The starting design is a helical minibinder of 78 residues, modelled against a HEAT repeat domain-containing protein from Streptomyces.

Target sequence: MTANSARKAYATPGGVEPLLLLAEVAATHPPVVDQVAERLHATARARIEGDCRFDAMKVLRALWQLTRDGRRVAPALVELVRICPPGGYPPTVVEPLEFLAEVATADPACAAEVAPRVRYLLDTDERPVRHDLWRAVLNDEALLAAVRVVVDAAEGAEA

Starting binder sequence: MKIIELLKELEKEFKEKGKYDPELNKVMEKIRKELEKNGLPKRNVALDIIYDAMKEGKPAETVLKMIKNFRKYMESLR

Computed backbone of the complex, before any changes:
């Protein structure tokens, strides 16, 4: 069929499962990795814009697994932390924050890009987000360690 | 930092008592005042969460972990 049909299937709010399978295949076929990564990134952006948070998380997880490049995922994860609800039906703010911390730990170069936003969320008057964020940090040593790496990178850059 | 010393004191006193005790409020109030003095009053949200966990009767290990994690975070900010 046509390139428009394939492009439309990846960009629409429908299921993301075919794209996730394509990402798994791409992991064993290096020449297609960049093209598949671009499609994953575009799909994640579209799902965030459409408030399809669960699908956005799945696609970003696949993008991270395929590329291990924090710069490809971190901006979208920051947006998810901002728009996810503080509680209730997952994903809440906790899931994208935990993922962001994992990415920042594994790719320290991206920590400096995300640190100002994480610091803002911890210190802002946006109470539901700040409270949920502090609850997660206080209860999860691995998350705390990742957040500290991100925060320390921001302090070092400003000095 | 004085806040870090006070958080260590809170950790020690809670460990000795094993549960919420109104006498812990003396140390917590000192921490709140020190946060204000250092221009960090919004960090009281973390202390509020710890206080609520104590009052709700969460396991002592959970509360101690929260106190320790707050201290470790404050150590990063120096």
């Amino acid at each position: 069929m046509t390139a428009n049909s394939a492009r439309k299937a990846y960009a629409t709010p429908g299921g993301v499962e075919p794209l996730l399978l394509l990402a798994e295949v791409a992991a064993t076929h290096p020449p297609v990795v960049d093209q598949v990564a671009e499609r994953l990134h575009a799909t994640a952006r579209a799902r965030i814009e459409g408030d399809c948070r669960f699908d956005a998380m799945k696609v970003l997880r696949a993008l991270w697994q395929l590329t291990r490049d924090g710069r490809r995922v971190a901006p979208a994860l920051v947006e998810l932390v901002r728009i996810c609800p503080p509680g209730g039906y997952p994903p809440t703010v906790v899931e994208p924050l935990e993922f962001l911390a994992e990415v920042a730990t594994a790719d320290p170069a991206c920590a400096a890009e995300v640190a100002p936003r994480v610091r803002y969320l911890l210190d802002t008057d946006e109470r539901p987000v700040r409270h949920d964020l502090w609850r997660a940090v206080l209860n999860d040593e691995a998350l705390l360690a990742a957040v500290r790496v991100v925060v320390d990178a921001a302090e070092g850059a400003e000095a | 930092m004085k806040i870090i010393e006070l958080l260590k004191e809170l950790e020690k006193e809670f460990k000795e008592k094993g549960k919420y005790d109104p006498e812990l409020n003396k140390v917590m109030e000192k921490i709140r005042k020190e946060l204000e003095k250092n221009g960090l009053p919004k960090r009281n949200v973390a202390l509020d969460i710890i206080y609520d966990a104590m009052k709700e009767g969460k396991p002592a290990e959970t509360v101690l972990k929260m106190i320790k994690n707050f201290r470790k975070y404050m150590e990063s900010l120096r």

Nothing here is measured: every structure and every effect on binding is a computed prediction.

The binder sits on the target through helices 3 and 4. On helix 3, Lys42 and Arg43 form salt bridges with the target's Asp125 and Asp123, respectively, while Val45, Ala46 and Ile49 gather around its Trp134. On helix 4, Met66 and Phe70 cover target Leu138, and Tyr73 lies among target Leu122, Trp134, Leu144 and Val147. The binder's Lys65 and Asn69 hydrogen-bond to the target backbone at Asn139 and Leu138, and its Ser76 bonds to target Arg148. All mutations are in the binder, and the starting design is the first running best.

## Mutant 1: K42Y/N69D

With K42Y/N69D, predicted affinity decreases sharply. The mutant has no reliable pose, so only the old contacts offer clues. Tyrosine cannot keep the salt bridge to target Asp125, and aspartate lacks the amide with which Asn69 donates a hydrogen bond to the backbone of target Leu138. Either loss may contribute.

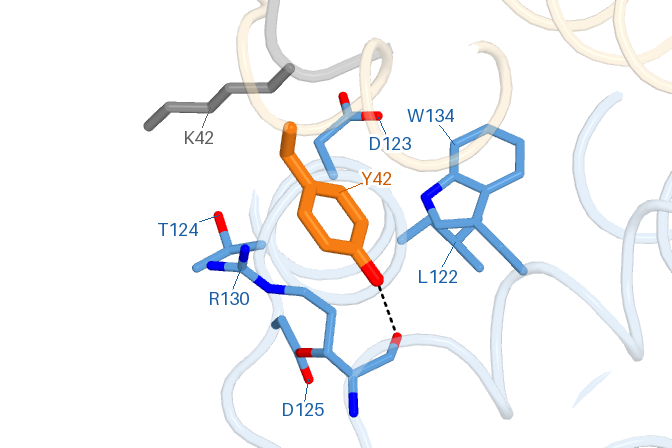
K42Y is shown near target Asp123, Asp125 and Arg130, with the old side chain gray, the new one orange and target residues blue. These views use one predicted model apiece and draw its polar contacts as dashes; the text counts only contacts that most of the models share.

## Mutant 2: R43A/V45A

R43A/V45A is predicted to be harmful. Arg43 originally pairs with target Asp123, and Val45 rests against target Arg130, His131 and Trp134. The new pose is uncertain, but two alanines plausibly offer too little charge and bulk for this patch.

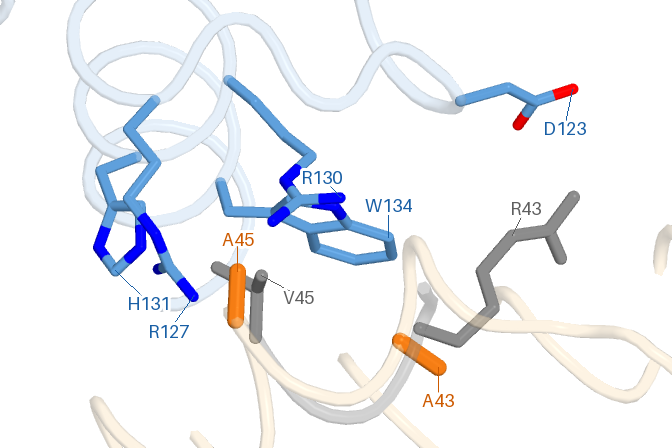
R43A and V45A are shown beside target Asp123, Arg130, His131 and Trp134.

## Mutant 3: M66P/Y73Q

M66P/Y73Q is expected to be a much weaker binder, and it cannot be placed with confidence. Proline replaces a methionine that covers target Leu138 and may distort helix 4. Glutamine removes the aromatic ring that lies between target Trp134 and the neighbouring aliphatic side chains.

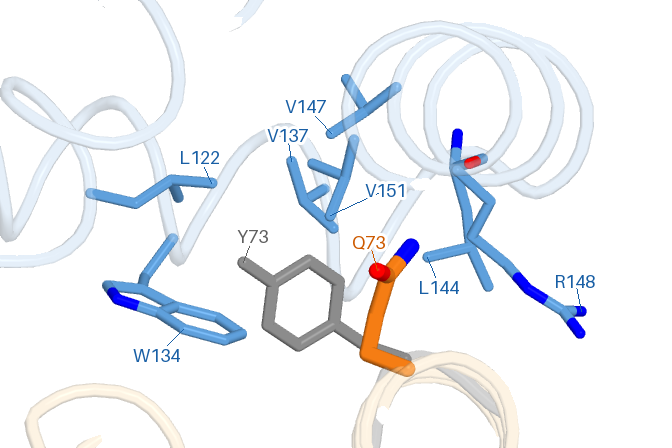
Y73Q is laid onto the earlier pose among target Leu122, Trp134, Leu144 and Val147.

## Mutant 4: I50L/Y73H

Predicted affinity decreases for I50L/Y73H, and no dependable pose emerges. Ile50 only grazes target Leu138, whereas Tyr73 covers a broad hydrophobic patch. The smaller, more polar histidine is the likelier cause, although the pair does not isolate it.

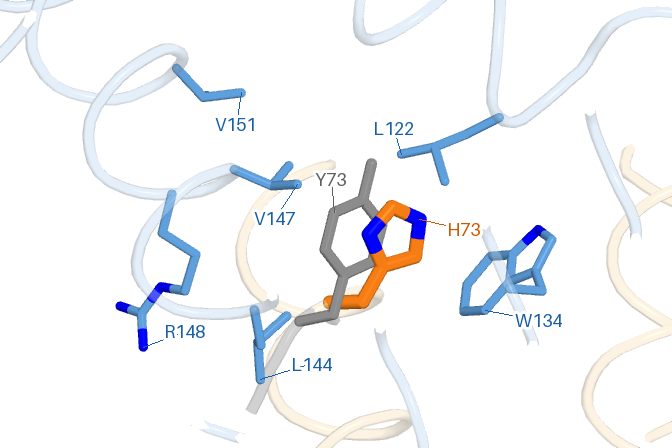
Y73H is shown with target Leu122, Trp134, Leu144 and Val147.

## Mutant 5: I49M/K65Y

I49M/K65Y is expected to be a weaker binder. Its placement is unresolved, but flexible methionine may fit less snugly than branched Ile49 against target His131, Trp134, Arg135 and Leu138. Tyrosine may also forfeit the bond from Lys65 to the backbone of target Asn139.

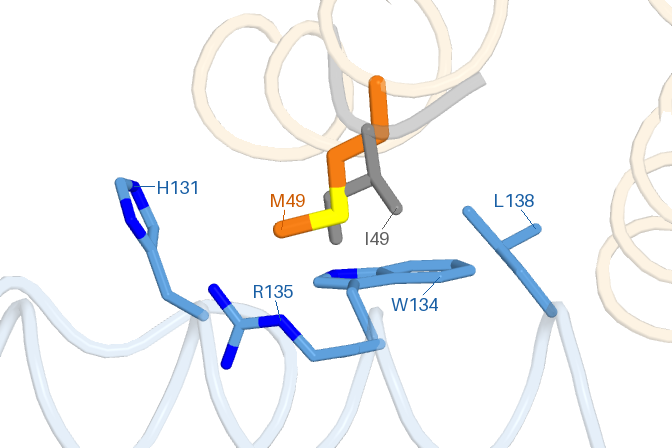
I49M is shown against target His131, Trp134, Arg135 and Leu138.

## Mutant 6: R43L/A46G

The pair R43L/A46G is predicted to be harmful and leaves the pose in doubt. Leucine cannot form a salt bridge with target Asp123. Glycine removes the methyl group that touches target Trp134 and may loosen helix 3. The starting design remains the running best.

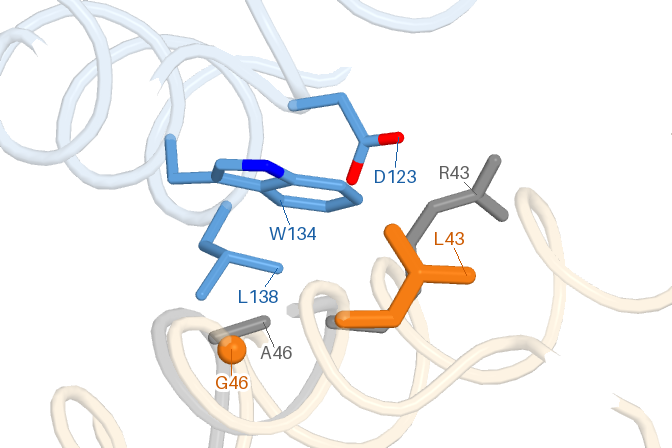
R43L and A46G are shown near target Asp123, Trp134 and Leu138.

## Mutant 7: S76M/L77M

With S76M/L77M, predicted affinity increases sharply. Met76 gives up the serine's hydrogen bond to target Arg148 but still lies along that residue, and now reaches target Leu144 and Val147. Where Leu77 only skims the surface, Met77 settles against target Arg119 and Tyr120. Elsewhere, binder Lys42 and Tyr73 gain hydrogen bonds to the target backbone at Asp123 and Arg119, respectively.

The long, flexible side chains probably extend the hydrophobic interface, though neither methionine can be credited alone. Both carry forward in the new running best.

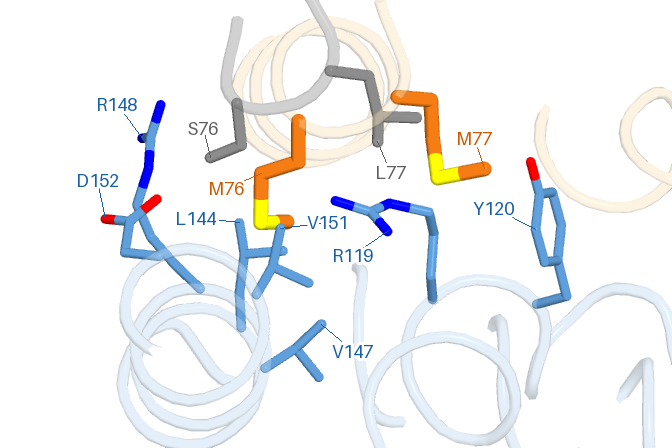
S76M and L77M are shown with target Arg119, Tyr120, Leu144, Val147 and Arg148.

## Mutant 8: K42I/M66F

K42I/M66F is predicted to be helpful. Lys42 has a salt bridge to target Asp125 and a bond to the backbone of Asp123, but it also sits near the positive charge of target Arg130. Ile42 simply rests against both aspartates. Phe66 keeps the methionine's contact with target Leu138 and adds Asn139.

New hydrogen bonds run from binder Lys65, Asn69 and Tyr73 to target Asn139, Glu141 and Asp123, respectively. Tyr73 loses its bond to target Arg119, and Met77 leaves target Tyr120. Less charge repulsion, fuller packing by the ring or both could explain the gain. This mutant becomes the running best.

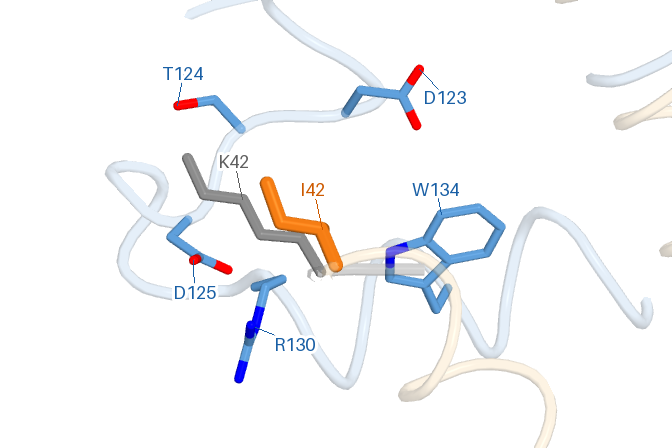
K42I is shown beside target Asp123, Asp125 and Arg130.

## Mutant 9: I49F/K72D

I49F/K72D is expected to be a far weaker binder than the running best. Phe49 retains contact with target Arg135 and Leu138 but loses His131 and Trp134, which suggests that the ring fits poorly. Position 72 hardly meets target Arg148 before or after. The hydrogen bonds to the side chains of target Asn139 and Glu141 also disappear.

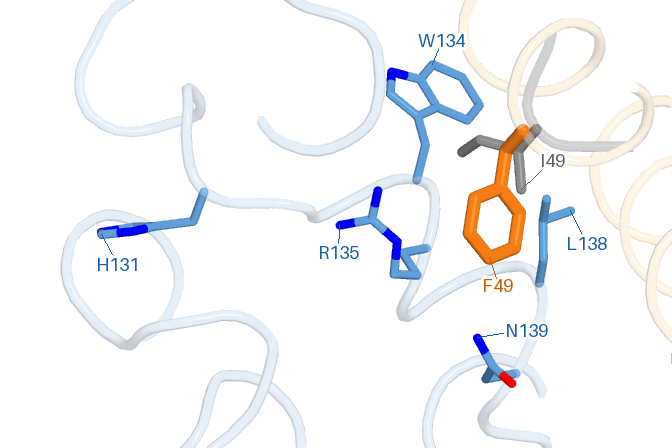
I49F is shown with target His131, Trp134, Arg135 and Leu138.

## Mutant 10: V45M/K65E

Predicted affinity decreases steeply with V45M/K65E. Met45 keeps the valine's contacts and adds target Arg130. Glu65, however, loses the lysine's hydrogen bonds to target Asn139 and brings a negative charge close to target Glu141, which also loses its bond to binder Asn69. The charge reversal seems the more likely cause.

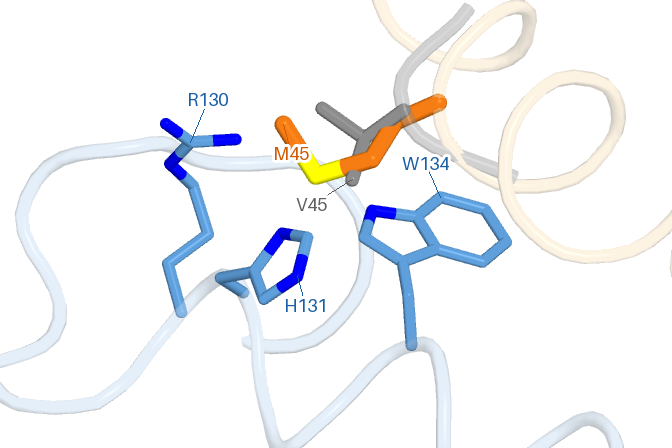
V45M is shown near target Arg130, His131 and Trp134.

## Mutant 11: A46E/K65L

A46E/K65L is predicted to be very harmful. Leu65 touches target Asn139 and Glu141, but its side chain cannot hydrogen-bond. Glu46 gains a bond to target Trp134, while binder Arg43 and Val45 lose their packing against that ring, perhaps because the larger residue crowds the site. A new salt bridge from binder Lys68 to target Glu141 apparently does not compensate.

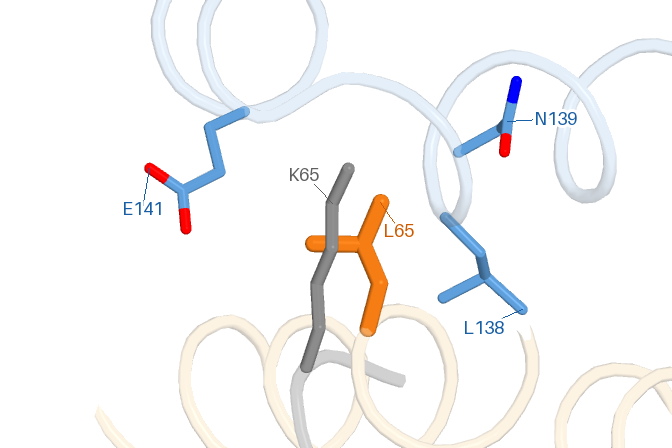
K65L is shown beside target Leu138, Asn139 and Glu141.

## Mutant 12: R43T/M77K

R43T/M77K brings a large decrease in predicted affinity. Thr43 scarcely reaches target Asp123 and Trp134, both partners of the arginine. Lys77 takes over the salbridge to Asp123 but abandons the methionine's packing against target Arg119 and Leu122. Binder Phe70 and Tyr73 also lose contact with target Leu138 and Val137, respectively. Replacing the ion pair seems insufficient when this much packing goes.

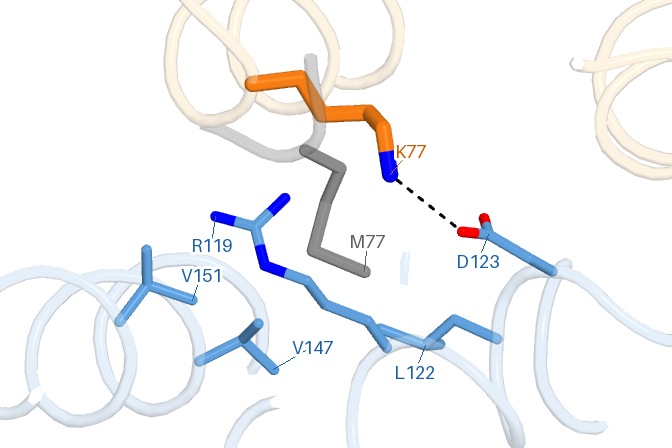
M77K is shown near target Arg119, Leu122 and Asp123.

## Mutant 13: A46L/M76K

A46L/M76K is expected to be a much weaker binder, with no trustworthy pose. Leucine may be too large for the space Ala46 fills against target Trp134 and Leu138. Lysine would put a positive charge where Met76 meets target Val147 and the similarly charged Arg148.

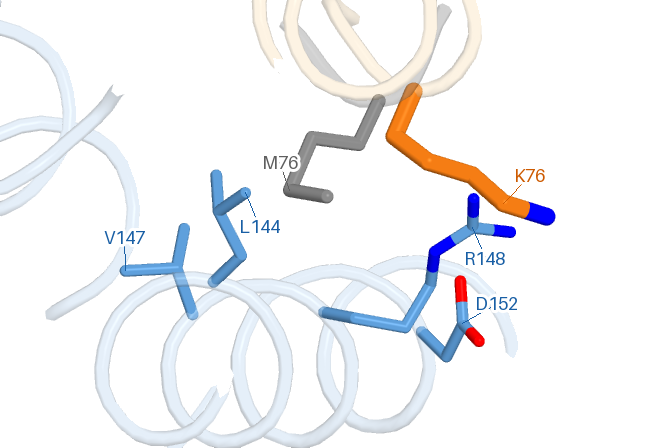
M76K is laid onto the earlier pose beside target Leu144, Val147 and Arg148.

## Mutant 14: I49F/K65M

For I49F/K65M, predicted affinity decreases greatly. Phe49 again loses target His131 and Trp134, and binder Ala46 and Phe70 come away from target Leu138. Met65 has roughly the reach of lysine without its amino group, and it only brushes target Asn139. Both mutations plausibly contribute.

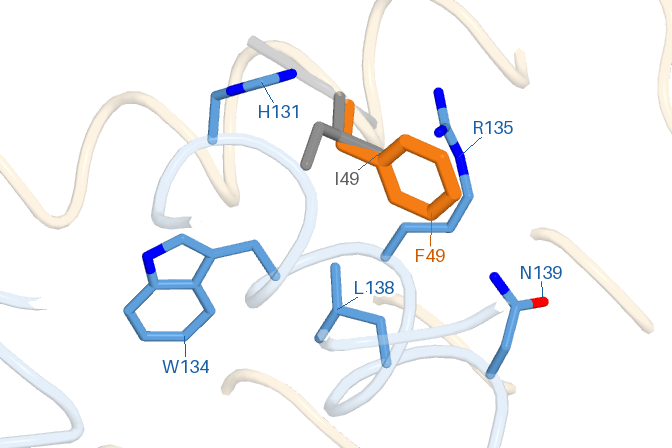
I49F is shown among target His131, Trp134, Arg135, Leu138 and Asn139.

## Mutant 15: R43W/K65N

R43W/K65N is predicted to be strongly harmful, and its binding mode is uncertain. Tryptophan cannot replace the arginine's ion pair with target Asp123. Asparagine can donate hydrogen bonds, but may be too short to reach target Asn139 as Lys65 does.

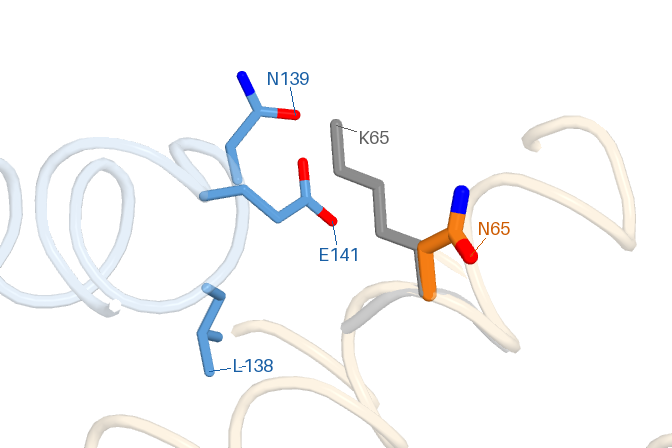
K65N is laid onto the earlier pose near target Leu138, Asn139 and Glu141.

## Mutant 16: K65F/F70N

A far weaker binder is expected from K65F/F70N. With no reliable pose, the likely costs are inferred from the running best. Phe65 cannot hydrogen-bond to target Asn139, and the small, polar Asn70 replaces a ring that covers target Trp134 and Leu138.

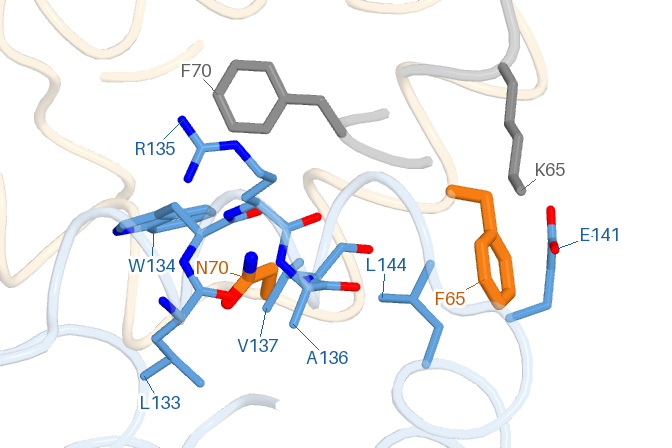
K65F and F70N are laid onto the earlier pose with target Trp134, Val137, Glu141 and Leu144.

## Mutant 17: K65Y/R78A

K65Y/R78A decreases predicted affinity by a wide margin. Tyr65 lies against target Asn139 and Glu141 without the lysine's hydrogen bonds, and binder Asn69 loses its bond to Glu141. Ala78 gives up only a glancing contact with target Arg119, so position 65 is the more probable cause.

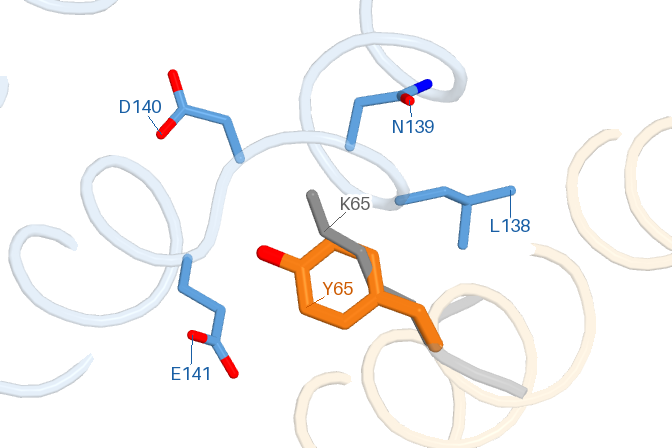
K65Y is shown beside target Leu138, Asn139, Asp140 and Glu141.

## The best design

Mutant 8 is the overall best and carries K42I/M66F/S76M/L77M. It is expected to be a much stronger binder than the starting design, and its interface is modelled with confidence.

Final binder sequence: MKIIELLKELEKEFKEKGKYDPELNKVMEKIRKELEKNGLPIRNVALDIIYDAMKEGKPAETVLKFIKNFRKYMEMMR

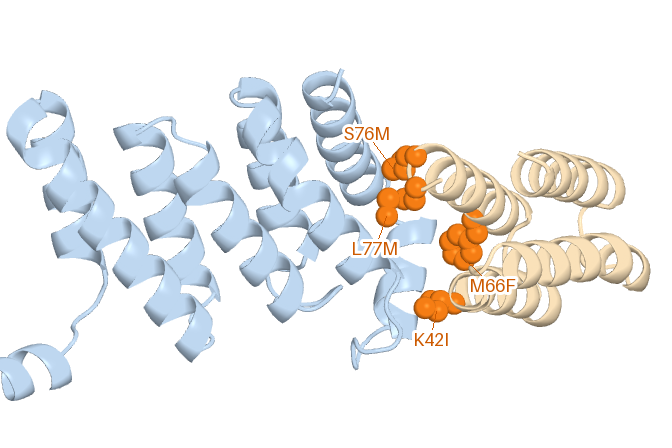
The whole final complex shows the target in pale blue, the binder in pale orange and the side chains changed by K42I/M66F/S76M/L77M as orange spheres.

## What this target wants

The predictions favor close hydrophobic packing around target Trp134 and Leu138. The binder supplies it with a small Ala46, branched Val45 and Ile49, and aromatic Phe66, Phe70 and Tyr73. Long nonpolar side chains at binder positions 76 and 77 extend this surface toward target Val147, Arg148, Arg119 and Leu122, and together give the largest predicted gain.

Around that core, the predictions favor binder Arg43 paired with target Asp123, Lys65 bonded to target Asn139, and Asn69 bonded to target Glu141 and the Leu138 backbone. Binder position 42 can do without its charge, at least as isoleucine alongside Phe66.

They disfavor glycine or larger residues at 46, phenylalanine or methionine at 49, proline at 66, smaller polar residues at 70 and 73, and lysine at 76 or 77. Every tested replacement of Arg43 or Lys65 also accompanies lower predicted affinity. Because all mutations come in pairs, these preferences for single positions remain inferences.